The target is a lipoprotein SmpA/OmlA domain-containing protein from Lysinibacillus.

Target sequence: MIPNSPLQSILILMSIGNCTIVQFNKLENGMTKDQVFEILGGEGAVISESGDVVMYSYNGKSLGANASLMFQGSKLMNKTQMVLEYM

Starting nanobody, numbered sequentially along the chain: EVQLVESGGGLVQAGGSLRLSCAASGSTSVVFQQRWYRQAPGKQRELVASIQANGYTQYVDSVKGRFTISRDNAENTLYLQMNSLKPEDTAVYYCWDHAFNGGFLKYWGQGTQVTVSS

Predicted complex (target, then binder):
């Protein structure tokens, strides 16, 4: 799949709202895409896709806030966040 | 190993403009977010602007409408266009990357001095 364009990414992320630290903390490595998307409110912006690796970005509320996810073989394999809020 | 090098700083009169660049070199990585920070003498380093890989930009209130963060993906270079500069913008400006390279890692540049005279 092709990474989302900047405009597509903006529209996607506006439609699902800001990721919170509460949502992020429910994520566990090994989860499927469907499980993750249900927790976060939808499919995030695709940042990179190469082979069986897909990377997603979600916006948070605060300046510089986001969640960053790496899937391999359709399983969440790595996750990180910056300054996500509880709300 | 990623290395970030800022350039474009200098001395400018109030009301003037400067364009900062941050060139990234080293191993291949997937960039998730890039930021400009600044640190004025005697003050804590502060976030000025951020750009997410998805194109979403954010700014601290004091620079909104005057500064623009942008990226040239083909050249792997981050920019900060600074217009209507004020003496209070005087600081060392740093670029910062958050990227995936076998894990999520953070990289800092060495900084470039911006001095705005009244």
């Amino acid at each position: 799949m092709i990474p989302n364009s900047p405009l597509q990414s903006i529209l996607i992320l506006m439609s699902i709202g800001n990721c919170t630290i509460v949502q992020f903390n429910k994520l566990e490595n090994g989860m499927t895409k469907d499980q993750v998307f249900e927790i976060l409110g939808g499919e995030g912006a695709v940042i990179s896709e190469s082979g069986d690796v897909v990377m997603y970005s979600y916006n948070g509320k605060s300046l510089g806030a986001n969640a960053s996810l790496m899937f391999q073989g359709s399983k969440l394999m790595n996750k990180t966040q910056m300054v996500l809020e509880y709300m | 190993e990623v290395q970030l090098v800022e350039s474009g700083g200098g001395l400018v009169q109030a009301g003037g403009s400067l364009r900062l660049s941050c060139a990234a070199s080293g191993s291949t990585s997937v960039v998730f977010q890039q930021r400009w920070y600044r640190q004025a003498p005697g003050k804590q380093r502060e976030l000025v602007a951020s750009i997410q890989a998805n194109g979403y930009t954010q700014y601290v209130d004091s620079v909104k409408g005057r500064f623009t963060i942008s990226r040239d993906n083909a050249e792997n270079t981050l920019y900060l266009q600074m217009n209507s500069l004020k003496p209070e913008d005087t600081a060392v400006y740093y670029c910062w990357d958050h990227a995936f390279n076998g894990g999520f890692l953070k990289y800092w540049g060495q900084g470039t001095q911006v001095t705005v005279s009244s």

All structures and outcomes here are computed from models of the binding interface, not measured.

## Design 1: N54P/W96Y

The nanobody's N54, in CDR2, lies against target S9 and L13 and hydrogen-bonds to target N59, while its W96, in CDR3, rests on target M82. With both replaced, predicted binding is far weaker, and no reliable bound arrangement emerges. Proline cannot reproduce asparagine's hydrogen bonding and tyrosine is smaller than tryptophan, so either could be responsible.

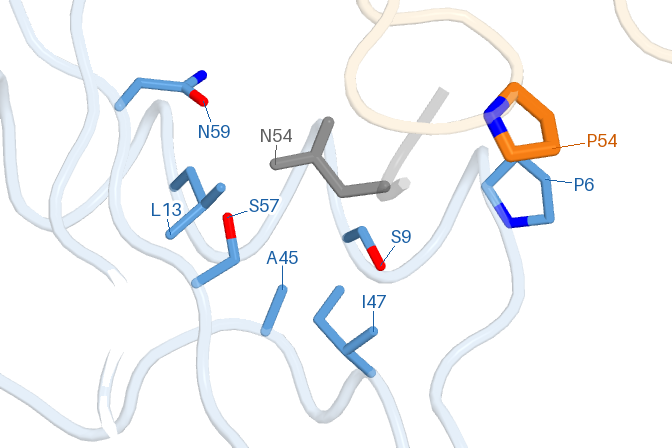
N54P overlaid on the earlier pose near target S9, L13 and N59, with the old side chain gray, the new one orange and the target blue. Throughout, dashed lines are the polar contacts of just the one model drawn; the text goes by what most predictions agree on, which may be fewer bonds.

## Design 2: Q33S

Q33, in CDR1, touches target G64 and hydrogen-bonds to its backbone. Computed binding drops sharply with serine, leaving the nanobody's placement uncertain. The shorter side chain probably cannot reach that loop, and the starting design is retained.

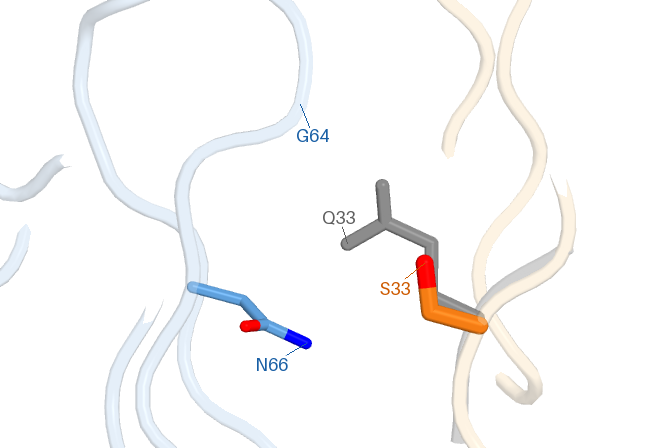
Q33S overlaid on the earlier pose, beside target G64 and N66.

## Design 3: F100N

F100, in CDR3, sits against M55, M70 and N78 on the target's strands. Asparagine is predicted to impair binding severely, and the model cannot dock it convincingly. A small polar amide is likely a poor partner for two methionines.

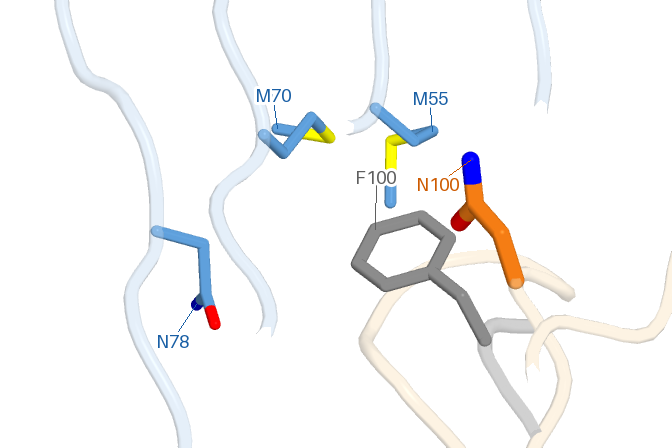
F100N with target M55, M70 and N78.

## Design 4: F32Y

This substitution adds a hydroxyl to CDR1's F32, which contacts target I47, M55 and S68. The design underperforms in silico. The nanobody shifts, and Y32 lies on target S48 and M55. CDR2 gains contacts, but binder V30 loses its packing and Q33 its hydrogen bond. The hydroxyl may be hard to accommodate in this largely nonpolar spot.

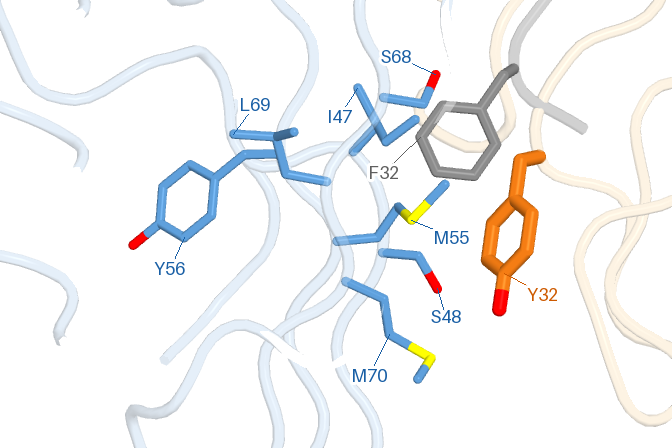
F32Y among target I47, S48, M55 and S68.

## Design 5: F100Q/K106R

Both changes fall in CDR3, where F100 covers target M55, M70 and N78, and K106 leans on target M82. The modelled interface deteriorates badly, with no dependable pose. Design 3 makes the loss of the ring a plausible cause, though arginine's effect cannot be separated.

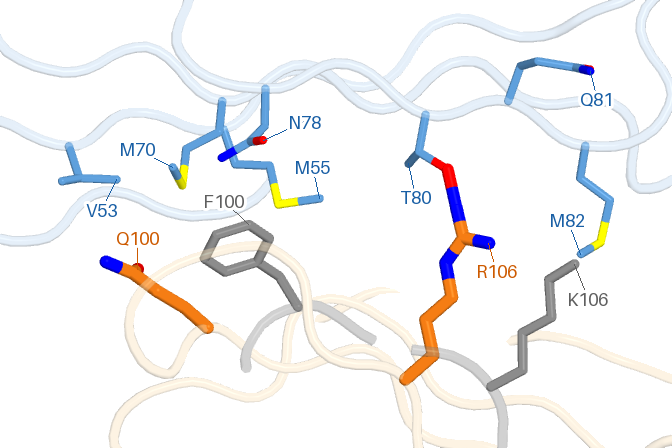
F100Q/K106R with target M55, M70, N78 and M82.

## Design 6: Q33S/K106Q

In the starting nanobody, Q33 bonds to the backbone of target G64 and K106 touches target M82. Replacing both sends computed binding up substantially, making this the best design so far.

S33 has no consistent partner, and Q106 only grazes target M82. Binder F32 adds contacts with target Y56 and S57, and binder R35 settles against target G64, while V30, Q52 and A53 of the binder each lose a contact. Since Q33S alone fares so poorly, K106Q makes the difference in this background, although it is never tested by itself. Removing a positive charge may help, but the contacts do not explain so large a gain.

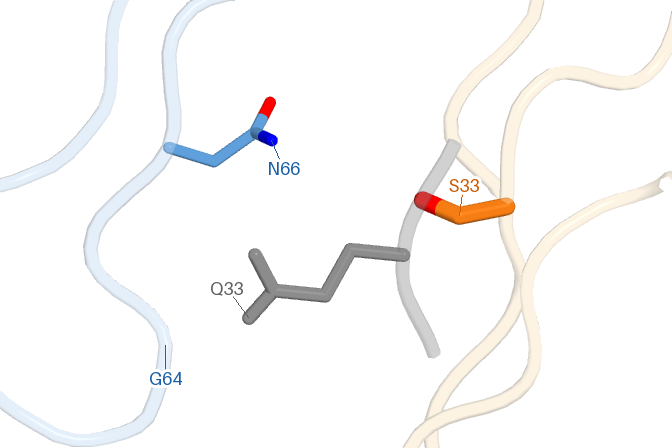
Q33S beside target G64 and N66.

## Design 7: H98R/F104V

In CDR3 of design 6, H98 hydrogen-bonds to target S68 and touches M82, and F104 spreads across target S68, L69, M70, N78, K79 and T80. Predicted binding is much weaker after the two substitutions, and the complex cannot be modelled with confidence. Valine probably covers too little of the sheet, or arginine's charge may sit badly beside methionine.

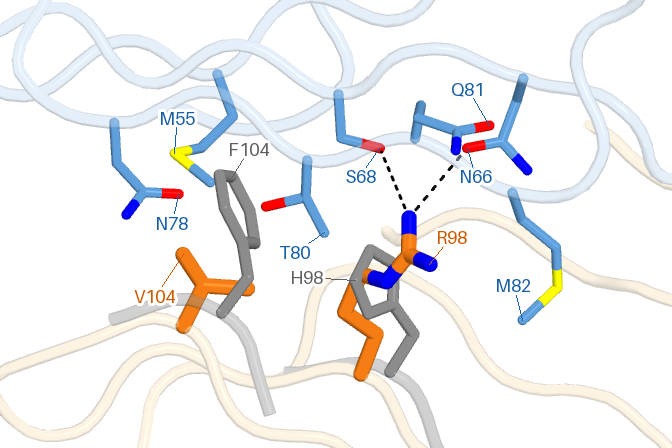
H98R/F104V near target S68, N78, T80 and M82.

## Design 8: H98F

Here only H98 changes, the binder residue that bonds to target S68 and rests on M82. The modelled interface improves, and H98F joins the best design so far. Phenylalanine gives up the hydrogen bond but packs against target S68, T80 and M82. Broader nonpolar coverage seems to be worth more here than the polar link.

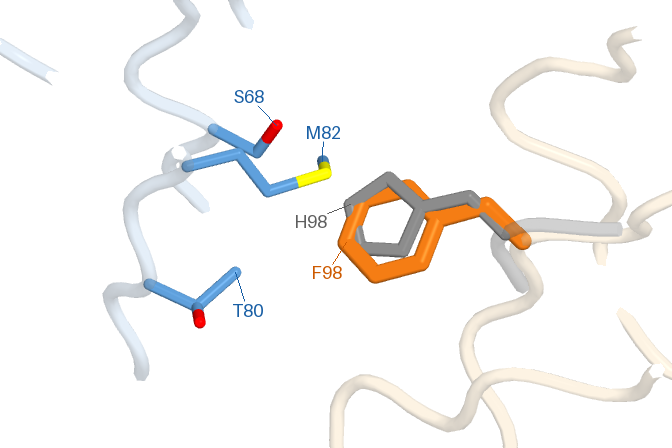
H98F with target S68, T80 and M82.

## Design 9: F100P

Proline takes the place of the binder ring that meets target M55, M70 and N78. This design greatly underperforms design 8 in silico and yields no trustworthy pose. Proline has little reach and may also distort CDR3.

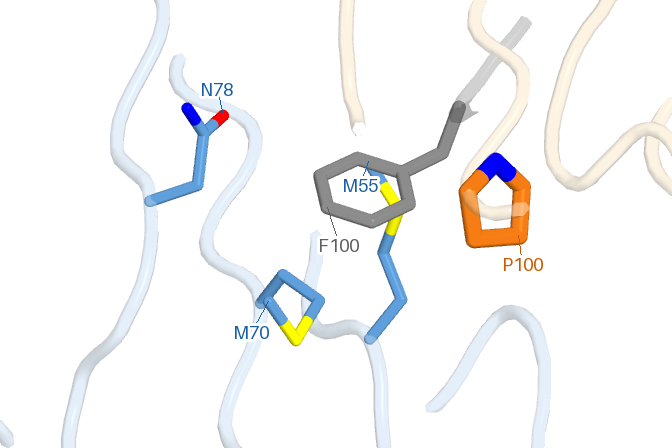
F100P with target M55, M70 and N78.

## Design 10: F100I

Isoleucine offers a branched hydrophobic side chain where F100 contacts target M55, M70 and N78. Computed binding falls steeply, and the binding geometry is left unresolved. Hydrophobicity alone appears insufficient, perhaps because this site needs a long, flat side chain.

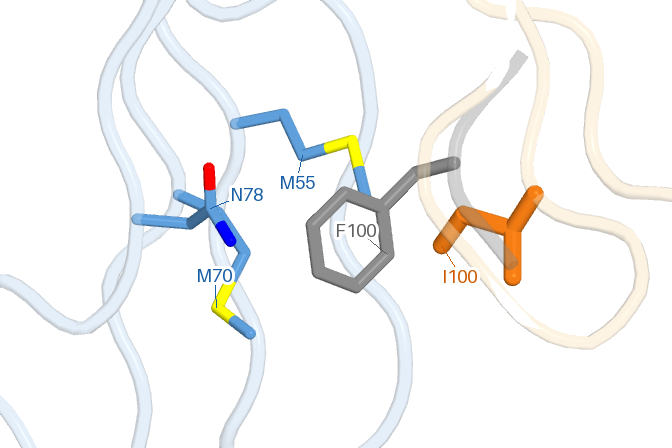
F100I overlaid on the earlier pose, beside target M55, M70 and N78.

## Design 11: F32L

Binder F32 now touches target I47, M55, Y56, S57 and S68. Leucine is predicted to improve binding, and this becomes the best design so far. L32 keeps only target I47 and M55, and binder V30, N54 and F104 each lose a contact. Those losses do not account for the gain, but a compact nonpolar side chain may fit the two hydrophobic partners more comfortably.

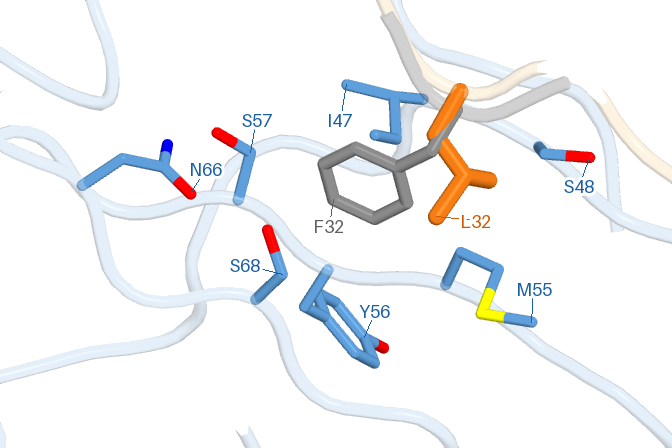
F32L among target I47, M55, Y56, S57 and S68.

## Design 12: V30F

V30, in CDR1, only brushes target S48. With phenylalanine, predicted binding is weaker than in design 11. The ring reaches target S50 and M55, while binder N54 trades its hydrogen bond to the backbone of target N4 for one to V46. The extra bulk may nudge the nanobody out of a better fit, so added contact need not help.

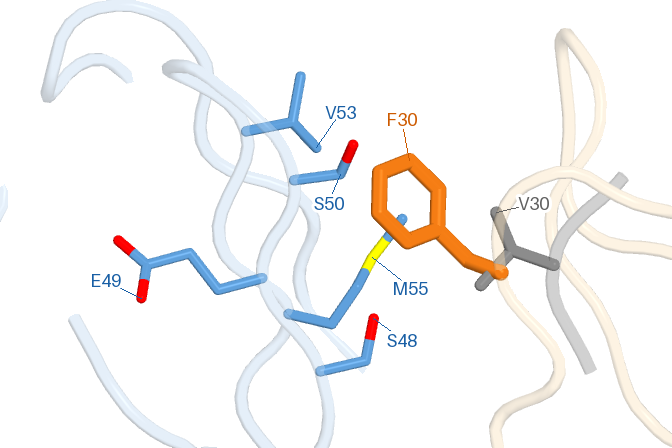
V30F near target S48, S50 and M55.

## Design 13: F100M

Flexible methionine replaces the F100 ring that lies on target M55, M70 and N78. The modelled interface deteriorates markedly. M100 still reaches both target methionines but misses N78, suggesting that a thin chain cannot replace the ring's broad face.

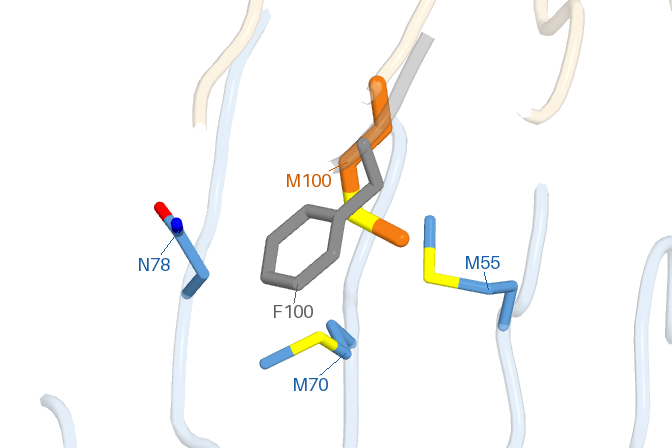
F100M with target M55, M70 and N78.

## Design 14: Y59S/F104W

Y59, in CDR2, makes only glancing contact with target L63, whereas binder F104 covers target S68, L69, N78, K79 and T80. The pair is predicted to impair binding heavily, and no credible docking results. Tryptophan may be too bulky, or Y59 may support the nanobody's own structure; this design cannot distinguish the two.

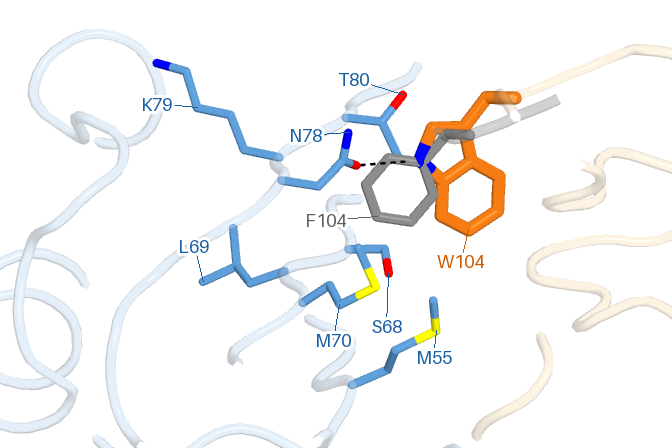
F104W with target S68, L69, N78, K79 and T80.

## Design 15: F100S

Serine puts a small hydroxyl-bearing side chain where F100 meets target M55, M70 and N78. Computed binding goes down by a wide margin, without a well-defined complex. As with the other replacements here, losing the aromatic surface is the likely cause.

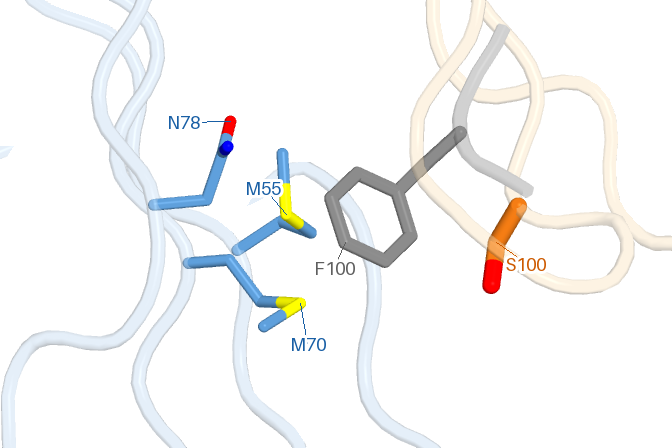
F100S with target M55, M70 and N78.

## Design 16: L32S

Binder L32 nestles against target I47 and M55. The serine version underperforms dramatically in silico. S32 hydrogen-bonds to target N66 and S68, and the nanobody moves. Binder V30 takes up contacts with target I47, S48 and M55, but binder Q52 and N54 lose hydrogen bonds. The new polar links apparently cannot repay the lost packing, consistent with leucine and phenylalanine each faring better than a hydroxyl-bearing replacement.

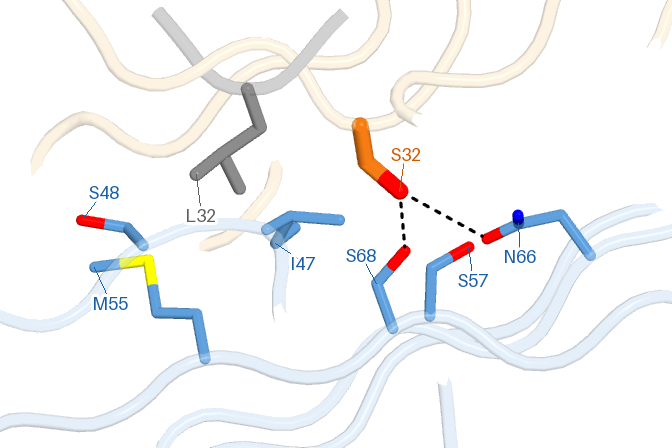
L32S among target I47, M55, N66 and S68.

## What the predictions favor

The best design overall is design 11, carrying F32L/Q33S/H98F/K106Q. Its interface is modelled with confidence, and its predicted binding is far stronger than the starting nanobody's.

Final sequence: EVQLVESGGGLVQAGGSLRLSCAASGSTSVVLSQRWYRQAPGKQRELVASIQANGYTQYVDSVKGRFTISRDNAENTLYLQMNSLKPEDTAVYYCWDFAFNGGFLQYWGQGTQVTVSS

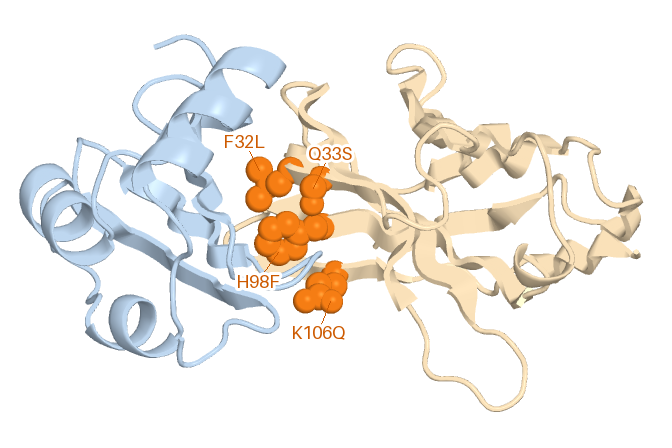
The final complex, with the target pale blue, the nanobody pale orange and the substituted side chains as orange spheres.

The predictions favor nonpolar coverage of the target's strands. Binder position 100 prefers phenylalanine over target M55, M70 and N78; no alternative tried comes close. Position 98 does better with phenylalanine than histidine against target S68, T80 and M82, and position 32 does best with leucine against target I47 and M55. Binder F104 spans target S68, L69 and N78 to T80, and W96 rests on target M82. Both are worth keeping, though each is changed only alongside another substitution.

Hydrogen bonds surround this core: binder R35 to the backbone of target G64, Q52 to target S57, N54 to target S9 and the N4 backbone, and binder Y56 to target N59. That tyrosine also lies along the target helix at S9, I10 and L13, while binder L47, Q58 and V60 gather around target L63. Most of these positions go untested.

In the binder, the models argue against removing the ring at 100, placing a hydroxyl at 32, enlarging 30 to phenylalanine, or introducing Q33S without K106Q.